Scientist: The surface this minibinder covers is a stretch of strands and loops, with exposed aromatic and aliphatic side chains, on a bacterial ubiquitin Mut7-C domain-containing protein.

The target sequence is: MKISFKLYATLTDYLPAEARSGNRVELDIAPSATIADVIAPYGLPMKLVHLVLVNGHYVAPEDRAARTFQEGDVLAIWPPIAGG

The 94-residue starting binder is: MIITFRELFEAVKKIAPKAIVKAMINVSDEYGIIDGLIDVFYPETGNKYSIVVSLDKNLTVESLAMFDLISGDRLIDKPSMEDFSLDDIKRYLR

The two are predicted to dock like this:
């Protein structure tokens, strides 16, 4: 199934070099893949995974290991705001 | 309503004087897309909120959503700013 994966701000450093300027990558994932499964290959430190949205809906940390996707979903992740 | 990201950030700080309020902008150069995030944290209660916006080239807010990060609820969903009022935000920040 196809989803769009977006990383914001400094998290874009974890995307392949060719995808960084657009801050997104289009993925073909298994129907059973969870948010945690999609994130894992990118090596995001857990402390940087702050705001996680699927189609603009927040997914709390405890749900990320079980939440799956539907065709055309958009997964978006913002890091914590540095310096405060 | 017509409001810039800077004006929105300042309004949120005024509404939530006991909160720590932080903001960032993300610019996607390839697509010309600008997004903004405002985080609101109340250290006394532990309440946490995020406000996510889309911005035009002048940094005017085009859409806005607000989330309660403790309950997981989406408190506000404004795909356009036509019917938005700052009272929508004020109702939830505590």
């Amino acid at each position: 199934m196809k989803i769009s994966f977006k990383l914001y701000a400094t998290l874009t450093d974890y995307l392949p070099a060719e995808a960084r300027s657009g801050n997104r990558v289009e993925l073909d994932i298994a129907p059973s893949a969870t948010i945690a499964d999609v994130i894992a290959p990118y090596g995001l430190p857990m402390k940087l995974v702050h705001l996680v949205l699927v189609n603009g809906h927040y997914v709390a940390p405890e749900d990320r290991a079980a939440r799956t996707f539907q065709e055309g979903d958009v997964l978006a992740i913002w890091p914590p705001i540095a310096g405060g | 309503m017509i409001i810039t990201f800077r004006e929105l950030f300042e309004a949120v700080k005024k509404i939530a004087p006991k909160a720590i309020v932080k903001a960032m902008i993300n610019v996607s150069d390839e697509y010309g897309i600008i997004d903004g995030l405002i985080d609101v944290f109340y250290p006394e209660t532990g309440n946490k909120y995020s406000i996510v916006v889309s911005l035009d080239k002048n940094l005017t807010v085009e859409s806005l959503a607000m989330f309660d990060l403790i309950s997981g609820d989406r408190l506000i969903d404004k795909p356009s700013m036509e019917d938005f009022s700052l009272d929508d935000i004020k109702r939830y920040l505590r």

Colleague: All the structures and binding outcomes we discuss come from computation, and none from measurement.

Scientist: The first step is Arg74Asn, on the binder's fifth strand, where the arginine rests against target His57. How does it fare compared with the start?

Colleague: It is predicted to fare far better, and becomes the current lead. Asn74 touches target His57 and Tyr58 and hydrogen-bonds to the Tyr58 backbone, which a short amide seems well placed to reach. Elsewhere, binder Asp35 gains a hydrogen bond to target Tyr8, while backbone bonds to target Ser21 and a contact with target Pro79 disappear.

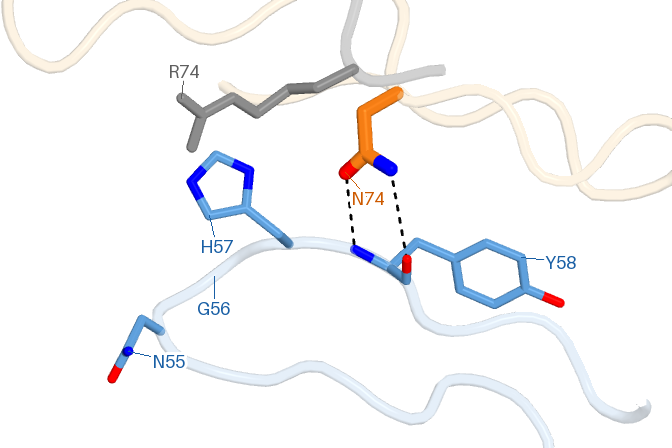
Arg74Asn beside target Asn55, Gly56, His57 and Tyr58, with the old side chain gray, the new one orange and target residues blue. Dashes in these pictures mark polar contacts in a single prediction; some don't hold up in repeat predictions, and the text doesn't count them.

Scientist: Binder Ile33, on the second strand, has no lasting contact with the target. Judge Ile33Glu: does predicted binding drop?

Colleague: No, it climbs, and the mutation is carried forward. Glu33 forms salt bridges with target Lys6 and Arg24. Pairing an acid with these basic residues probably outweighs the loss of the bond between binder Asp35 and target Tyr8.

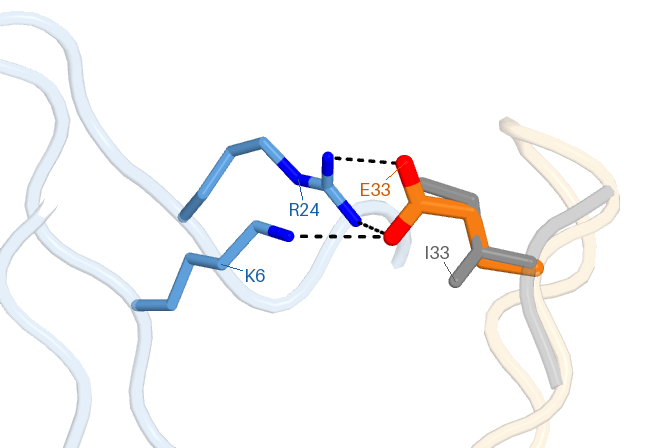
Ile33Glu with target Lys6 and Arg24.

Scientist: Binder Leu69 sits in a loop against target Tyr58. Does Leu69Tyr undermine what the current lead does well?

Colleague: Yes, it severely undermines predicted binding, so leucine stays. Tyrosine reaches target His50 and Leu51 as well as Tyr58, but touching more need not mean fitting better. The ring may be too bulky here.

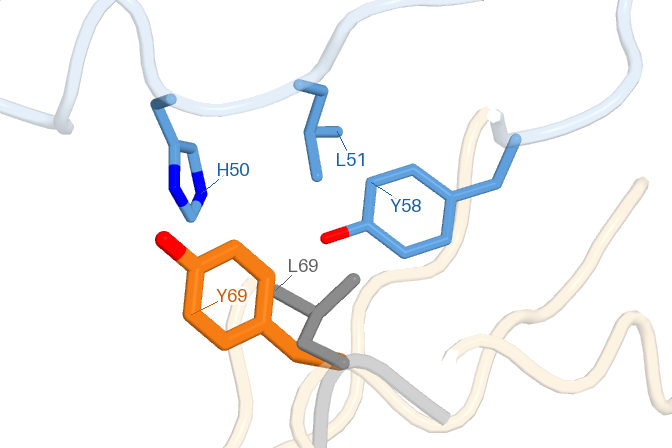
Leu69Tyr with target His50, Leu51 and Tyr58.

Scientist: Take Asn26Glu/Asp29Asn/Asn74Asp. Binder Asn26, on the first strand, lies against target Tyr8 and Trp78 and bonds to the Ala9 backbone. The binder's loop residue Asp29 grazes target Ser21, and its Asn74 holds target His57 and Tyr58. How does this variant fare?

Colleague: Far worse in the prediction, and it is set aside. Glu26 keeps the same contacts, and Asn29 has no stable partner. Asp74 keeps the backbone bond and adds a hydrogen bond to target His57, but loses its packing against Tyr58. Partly burying new carboxylates may be costly, though no single mutation can be blamed.

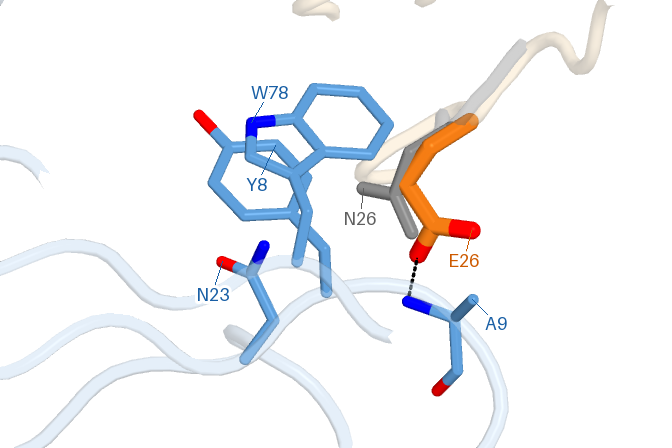
Asn26Glu with target Tyr8, Ala9, Asn23 and Trp78.

Scientist: Judge Leu69Ser, which replaces the binder leucine beside target Tyr58 with a small polar residue. Does binding drop?

Colleague: Yes, predicted binding drops sharply, and the current lead stands. Serine only brushes target Leu51 and Tyr58, probably giving up the nonpolar cover that leucine supplies.

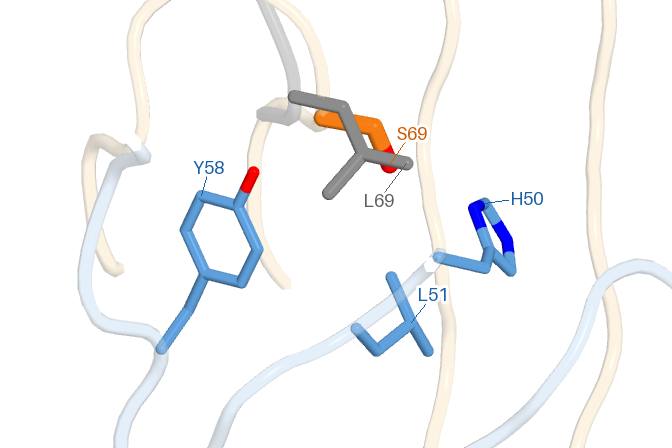
Leu69Ser with target His50, Leu51 and Tyr58.

Scientist: Arg6Lys changes a residue in the binder's first helix that makes no regular target contact. Does it undermine the current lead?

Colleague: No, it is predicted to keep pace, and is not adopted. Lysine finds no partner either, and it preserves the positive charge, so the interface presumably sees little difference.

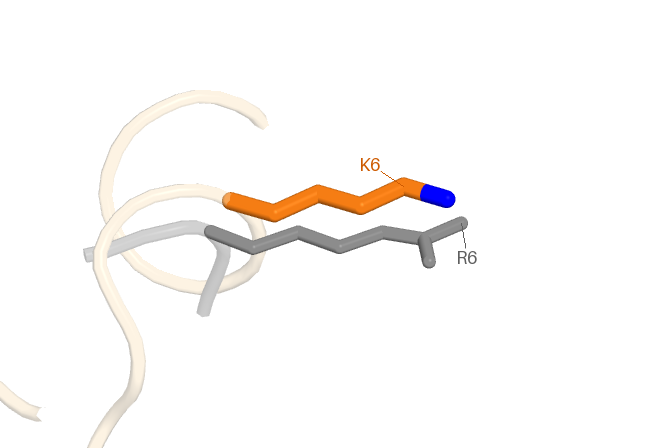
Arg6Lys on the binder, with no target residue near enough to draw.

Scientist: The binder's own Pro79 is in a loop, also without a stable target contact. How does Pro79Asp fare?

Colleague: About equally, by the prediction, so proline remains. Aspartate adds charge and backbone freedom, but apparently too far from the target to matter.

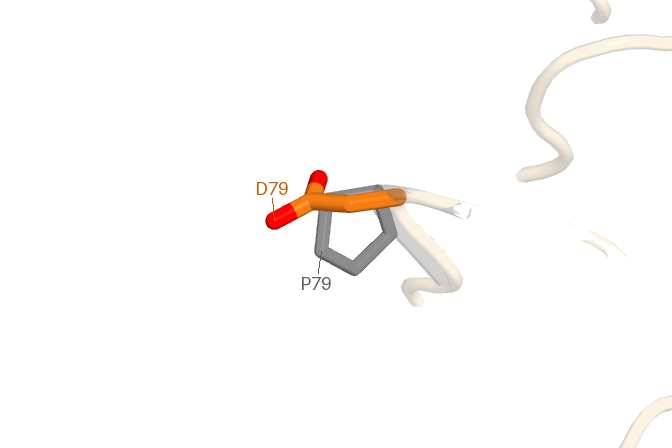
Pro79Asp on the binder, with no target residue within drawing range.

Scientist: Leu69Phe puts an aromatic ring where the binder's leucine meets target Tyr58. Does binding drop?

Colleague: Yes, modelled binding drops steeply, and leucine is retained. Phenylalanine contacts target His50 and Tyr58. Since it lacks tyrosine's hydroxyl and also does badly, the ring's size or shape is the likelier problem for both.

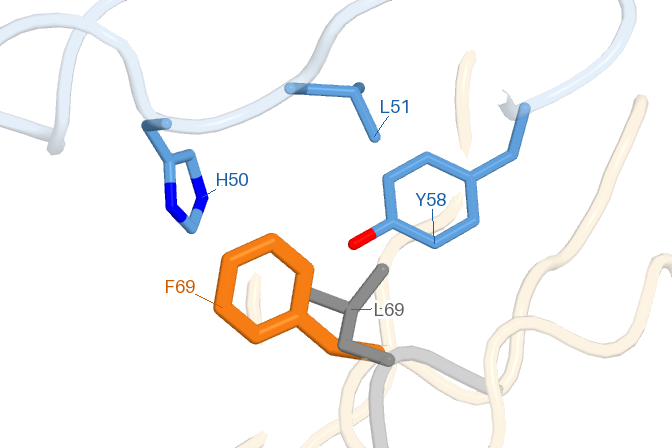
Leu69Phe with target His50, Leu51 and Tyr58.

Scientist: Consider Asn26Trp/Ser28Gln/Leu69Ser. Binder Asn26 meets target Tyr8, Ala9 and Trp78, its strand neighbour Ser28 hydrogen-bonds to target Asn23, and binder Leu69 leans on target Tyr58. Does this step undermine the current lead?

Colleague: Yes, heavily in the prediction, so it is dropped. Trp26 touches the same residues but loses the bond to the target's Ala9 backbone. Gln28 bonds to target Asn23 and the Gly22 backbone, while Ser69 makes only glancing contact. Leu69Ser is very damaging alone and could account for the result, leaving the effects of the other mutations unknown.

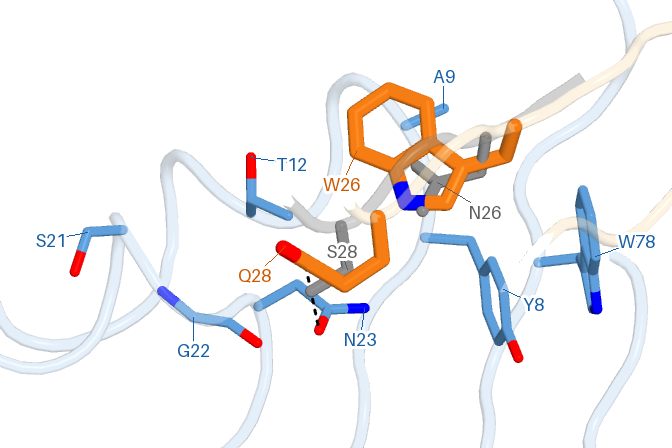
Asn26Trp and Ser28Gln with target residues including Tyr8, Ala9, Gly22, Asn23 and Trp78.

Scientist: Binder Leu37, on the second strand, nestles against target Trp78 and Ile81. How does Leu37Ile fare?

Colleague: It is predicted to fare worse, and is not kept. Isoleucine has the same partners, so the contacts don't explain the loss. Branching closer to the backbone may simply fit this patch less well.

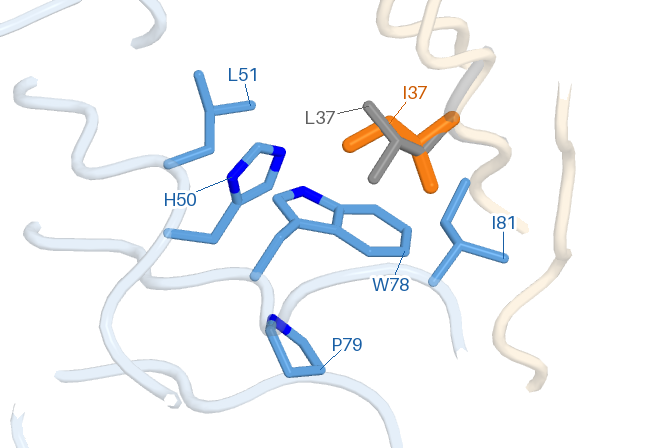
Leu37Ile with target His50, Leu51, Trp78, Pro79 and Ile81.

Scientist: Judge Met24Leu/Asp29Glu/Asp68Asn. Binder Met24, on the first strand, covers target Trp78 and Ile81. Binder Asp29 skims target Ser21, and binder Asp68, on the fourth strand, just reaches target Tyr58. Does binding drop?

Colleague: No, predicted binding climbs, and all three mutations enter the current lead. Leu24 adds target Ala9 to its contacts, Glu29 makes a backbone-to-backbone hydrogen bond with target Ser21, and Asn68 stays marginal. Binder Glu30 also settles against Ser21, although binder Glu33 loses its bridge to target Lys6. A snugger hydrophobic fit or a better seated loop could be responsible, but the credit belongs to the set.

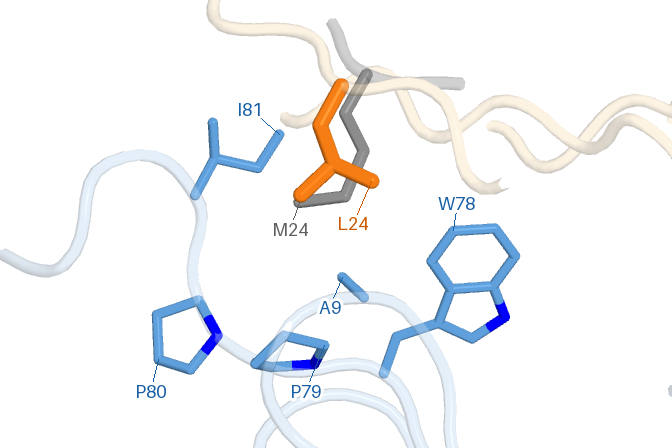
Met24Leu with target Ala9, Trp78, Pro79, Pro80 and Ile81.

Scientist: Ala23Leu/Gly36Gln/Gly72Ala enlarges residues on the binder's first, second and fifth strands that scarcely reach target Ile81, Trp78 and Tyr58, respectively. Does it undermine the current lead?

Colleague: Yes, the predicted loss is large, and the variant is discarded. No reliable binding arrangement emerges, so I can't describe new contacts. Larger side chains might disturb the binder's sheet or crowd the target, but that is conjecture.

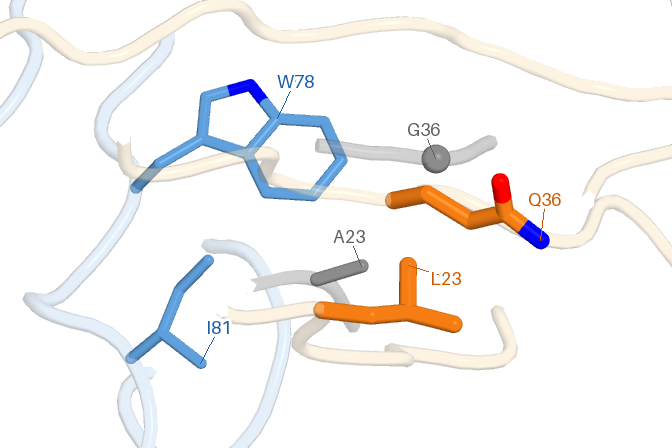
Ala23Leu and Gly36Gln, laid onto the earlier design's pose, with target Trp78 and Ile81.

Scientist: Leu69Val shortens the binder side chain next to target Tyr58. How does it fare?

Colleague: About equally in the model, so the current lead keeps leucine. Valine rests against target His50 instead, while binder Asn74 gains packing against target Tyr58 and binder Ser50 bonds to His50. Taken with serine and the aromatics, this suggests that binder position 69 suits a modestly sized aliphatic group.

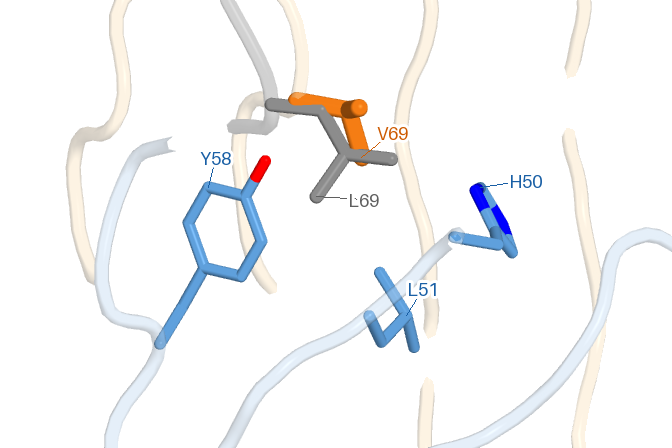
Leu69Val with target His50, Leu51 and Tyr58.

Scientist: Judge Asn26Ala/Tyr31Asn/Asn58Asp. Binder Asn26 bonds to the target's Ala9 backbone beside Tyr8 and Trp78. In the binder's loops, Tyr31 lies over target Gly22 and Arg24, while Asn58 has no consistent target partner. Does binding drop?

Colleague: Yes, it is predicted to drop, and none of these is kept. Ala26 touches target Tyr8, Ala9 and Trp78 without the hydrogen bond, Asn31 hardly reaches target Arg24, and Asp58 remains unengaged. Losing the bond and losing the ring are both plausible causes, which this step can't separate.

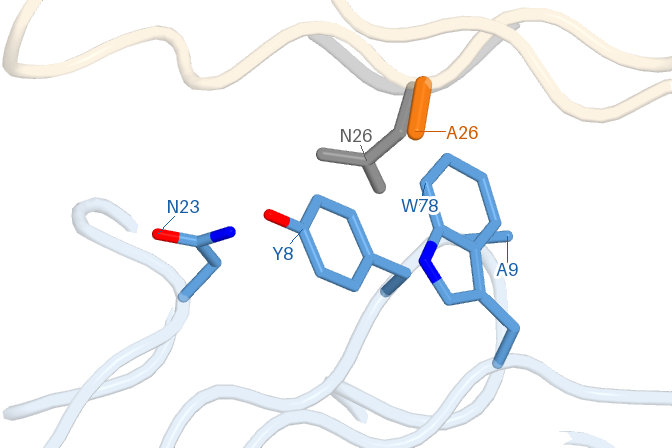
Asn26Ala with target Tyr8, Ala9, Asn23 and Trp78.

Scientist: Binder Glu30, in a loop, touches target Ser21 and Gly22, with hydrogen bonds to Ser21 that include one between backbones. Does Glu30Tyr undermine the current lead?

Colleague: No, predicted binding keeps pace, and glutamate stays. Tyrosine retains the backbone bond and the packing with target Ser21 but gives up the rest. That bond needs no particular side chain, which may explain the tolerance.

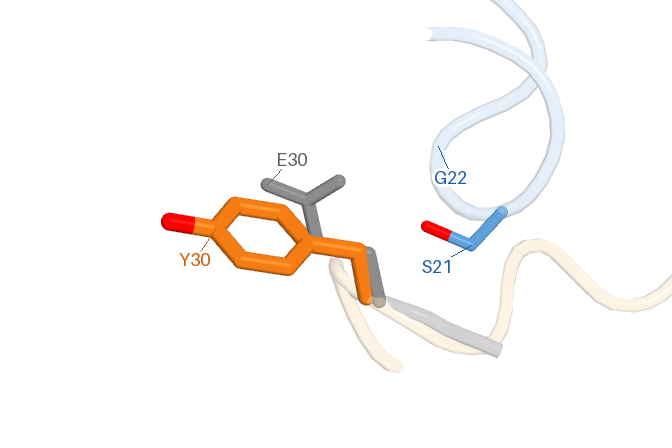
Glu30Tyr with target Ser21 and Gly22.

Scientist: In Glu30His/Asp35Val/Ser50Glu, binder Glu30 starts against target Ser21 and Gly22. Asp35, on the binder's second strand, meets target Tyr8 and Trp78, and Ser50, on its third, meets target Leu51. How does the variant fare?

Colleague: Far worse by prediction, leaving the current lead in place. The model can't place this binder with confidence, so contacts offer no explanation. A larger, charged residue beside target Leu51 could be unfavorable, but any of the mutations might contribute.

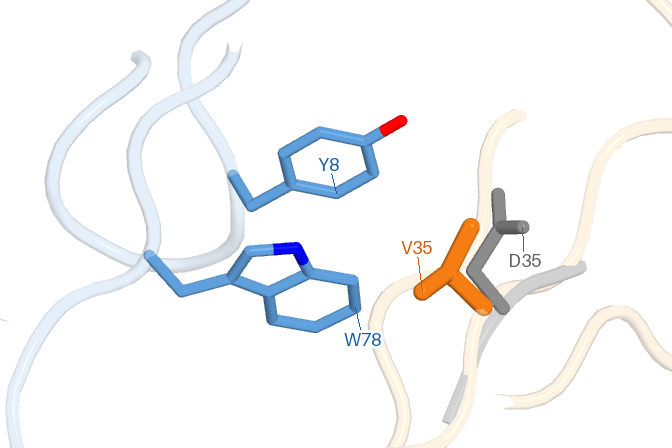
Asp35Val, overlaid on the earlier design's pose, with target Tyr8 and Trp78.

Scientist: Judge Lys22Phe/Ala23Met/Glu33Phe. On the binder's first strand, Lys22 lies along target Ile81 and Ala23 grazes it, while binder Glu33 pairs with target Arg24. Does binding drop?

Colleague: Yes, computed binding drops a long way, and the variant is rejected. Its position on the target is too uncertain to read. Phenylalanine cannot make a salt bridge, and extra bulk near target Ile81 might also hurt, but neither effect is isolated.

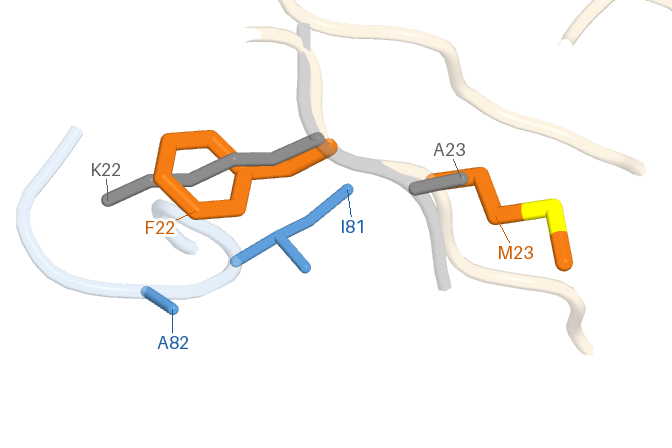
Lys22Phe and Ala23Met with target Ile81 and Ala82.

Scientist: Binder Phe67, on the fourth strand, spreads across target Leu53, Gly56 and Tyr58. Does Phe67Ile undermine the current lead?

Colleague: No, it is expected to keep pace, and phenylalanine remains. Isoleucine retains only target Tyr58, but gains elsewhere may compensate. Binder Glu33 regains target Lys6, binder Asn74 presses against Tyr58, and binder Asp77 hydrogen-bonds to target His57.

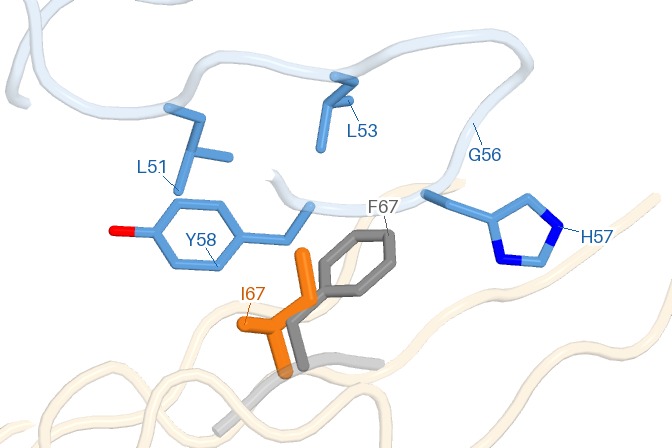
Phe67Ile with target Leu51, Leu53, Gly56, His57 and Tyr58.

Scientist: Which design comes out best overall?

Colleague: The one carrying Met24Leu/Asp29Glu/Ile33Glu/Asp68Asn/Arg74Asn. It is predicted to bind far better than the start, and its interface is modelled with confidence.

Its sequence is: MIITFRELFEAVKKIAPKAIVKALINVSEEYGEIDGLIDVFYPETGNKYSIVVSLDKNLTVESLAMFNLISGDNLIDKPSMEDFSLDDIKRYLR

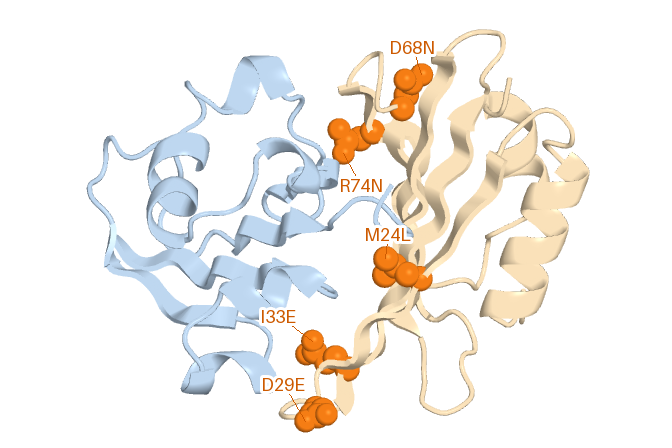
The whole final complex, with the target pale blue, the binder pale orange and side chains that differ from the start as orange spheres.

Scientist: So what does this target want from a binder?

Colleague: The predictions favor a nonpolar center with well-placed polar groups around it. Binder Leu24 and Leu37 cover target Trp78 and Ile81. Binder Asn26 and Asp35 lie against target Tyr8 and Trp78, with the asparagine bonding to the target's Ala9 backbone. The clearest individual gains come from a short amide at binder position 74, bonding to the target's Tyr58 backbone, and an acid at binder position 33, facing target Arg24 and Lys6. Binder position 69 does best with leucine or valine. There is some freedom at position 67, which accepts phenylalanine or isoleucine, and at position 30, where the binder loop holds target Ser21 through its backbone.

On the binder, the predictions argue against aromatic rings or serine at position 69, and against isoleucine at 37. More tentatively, because the evidence comes from combined mutations, they disfavor replacing Asn26, putting acids at 50 or 74, and enlarging the small strand residues at 23, 36 and 72.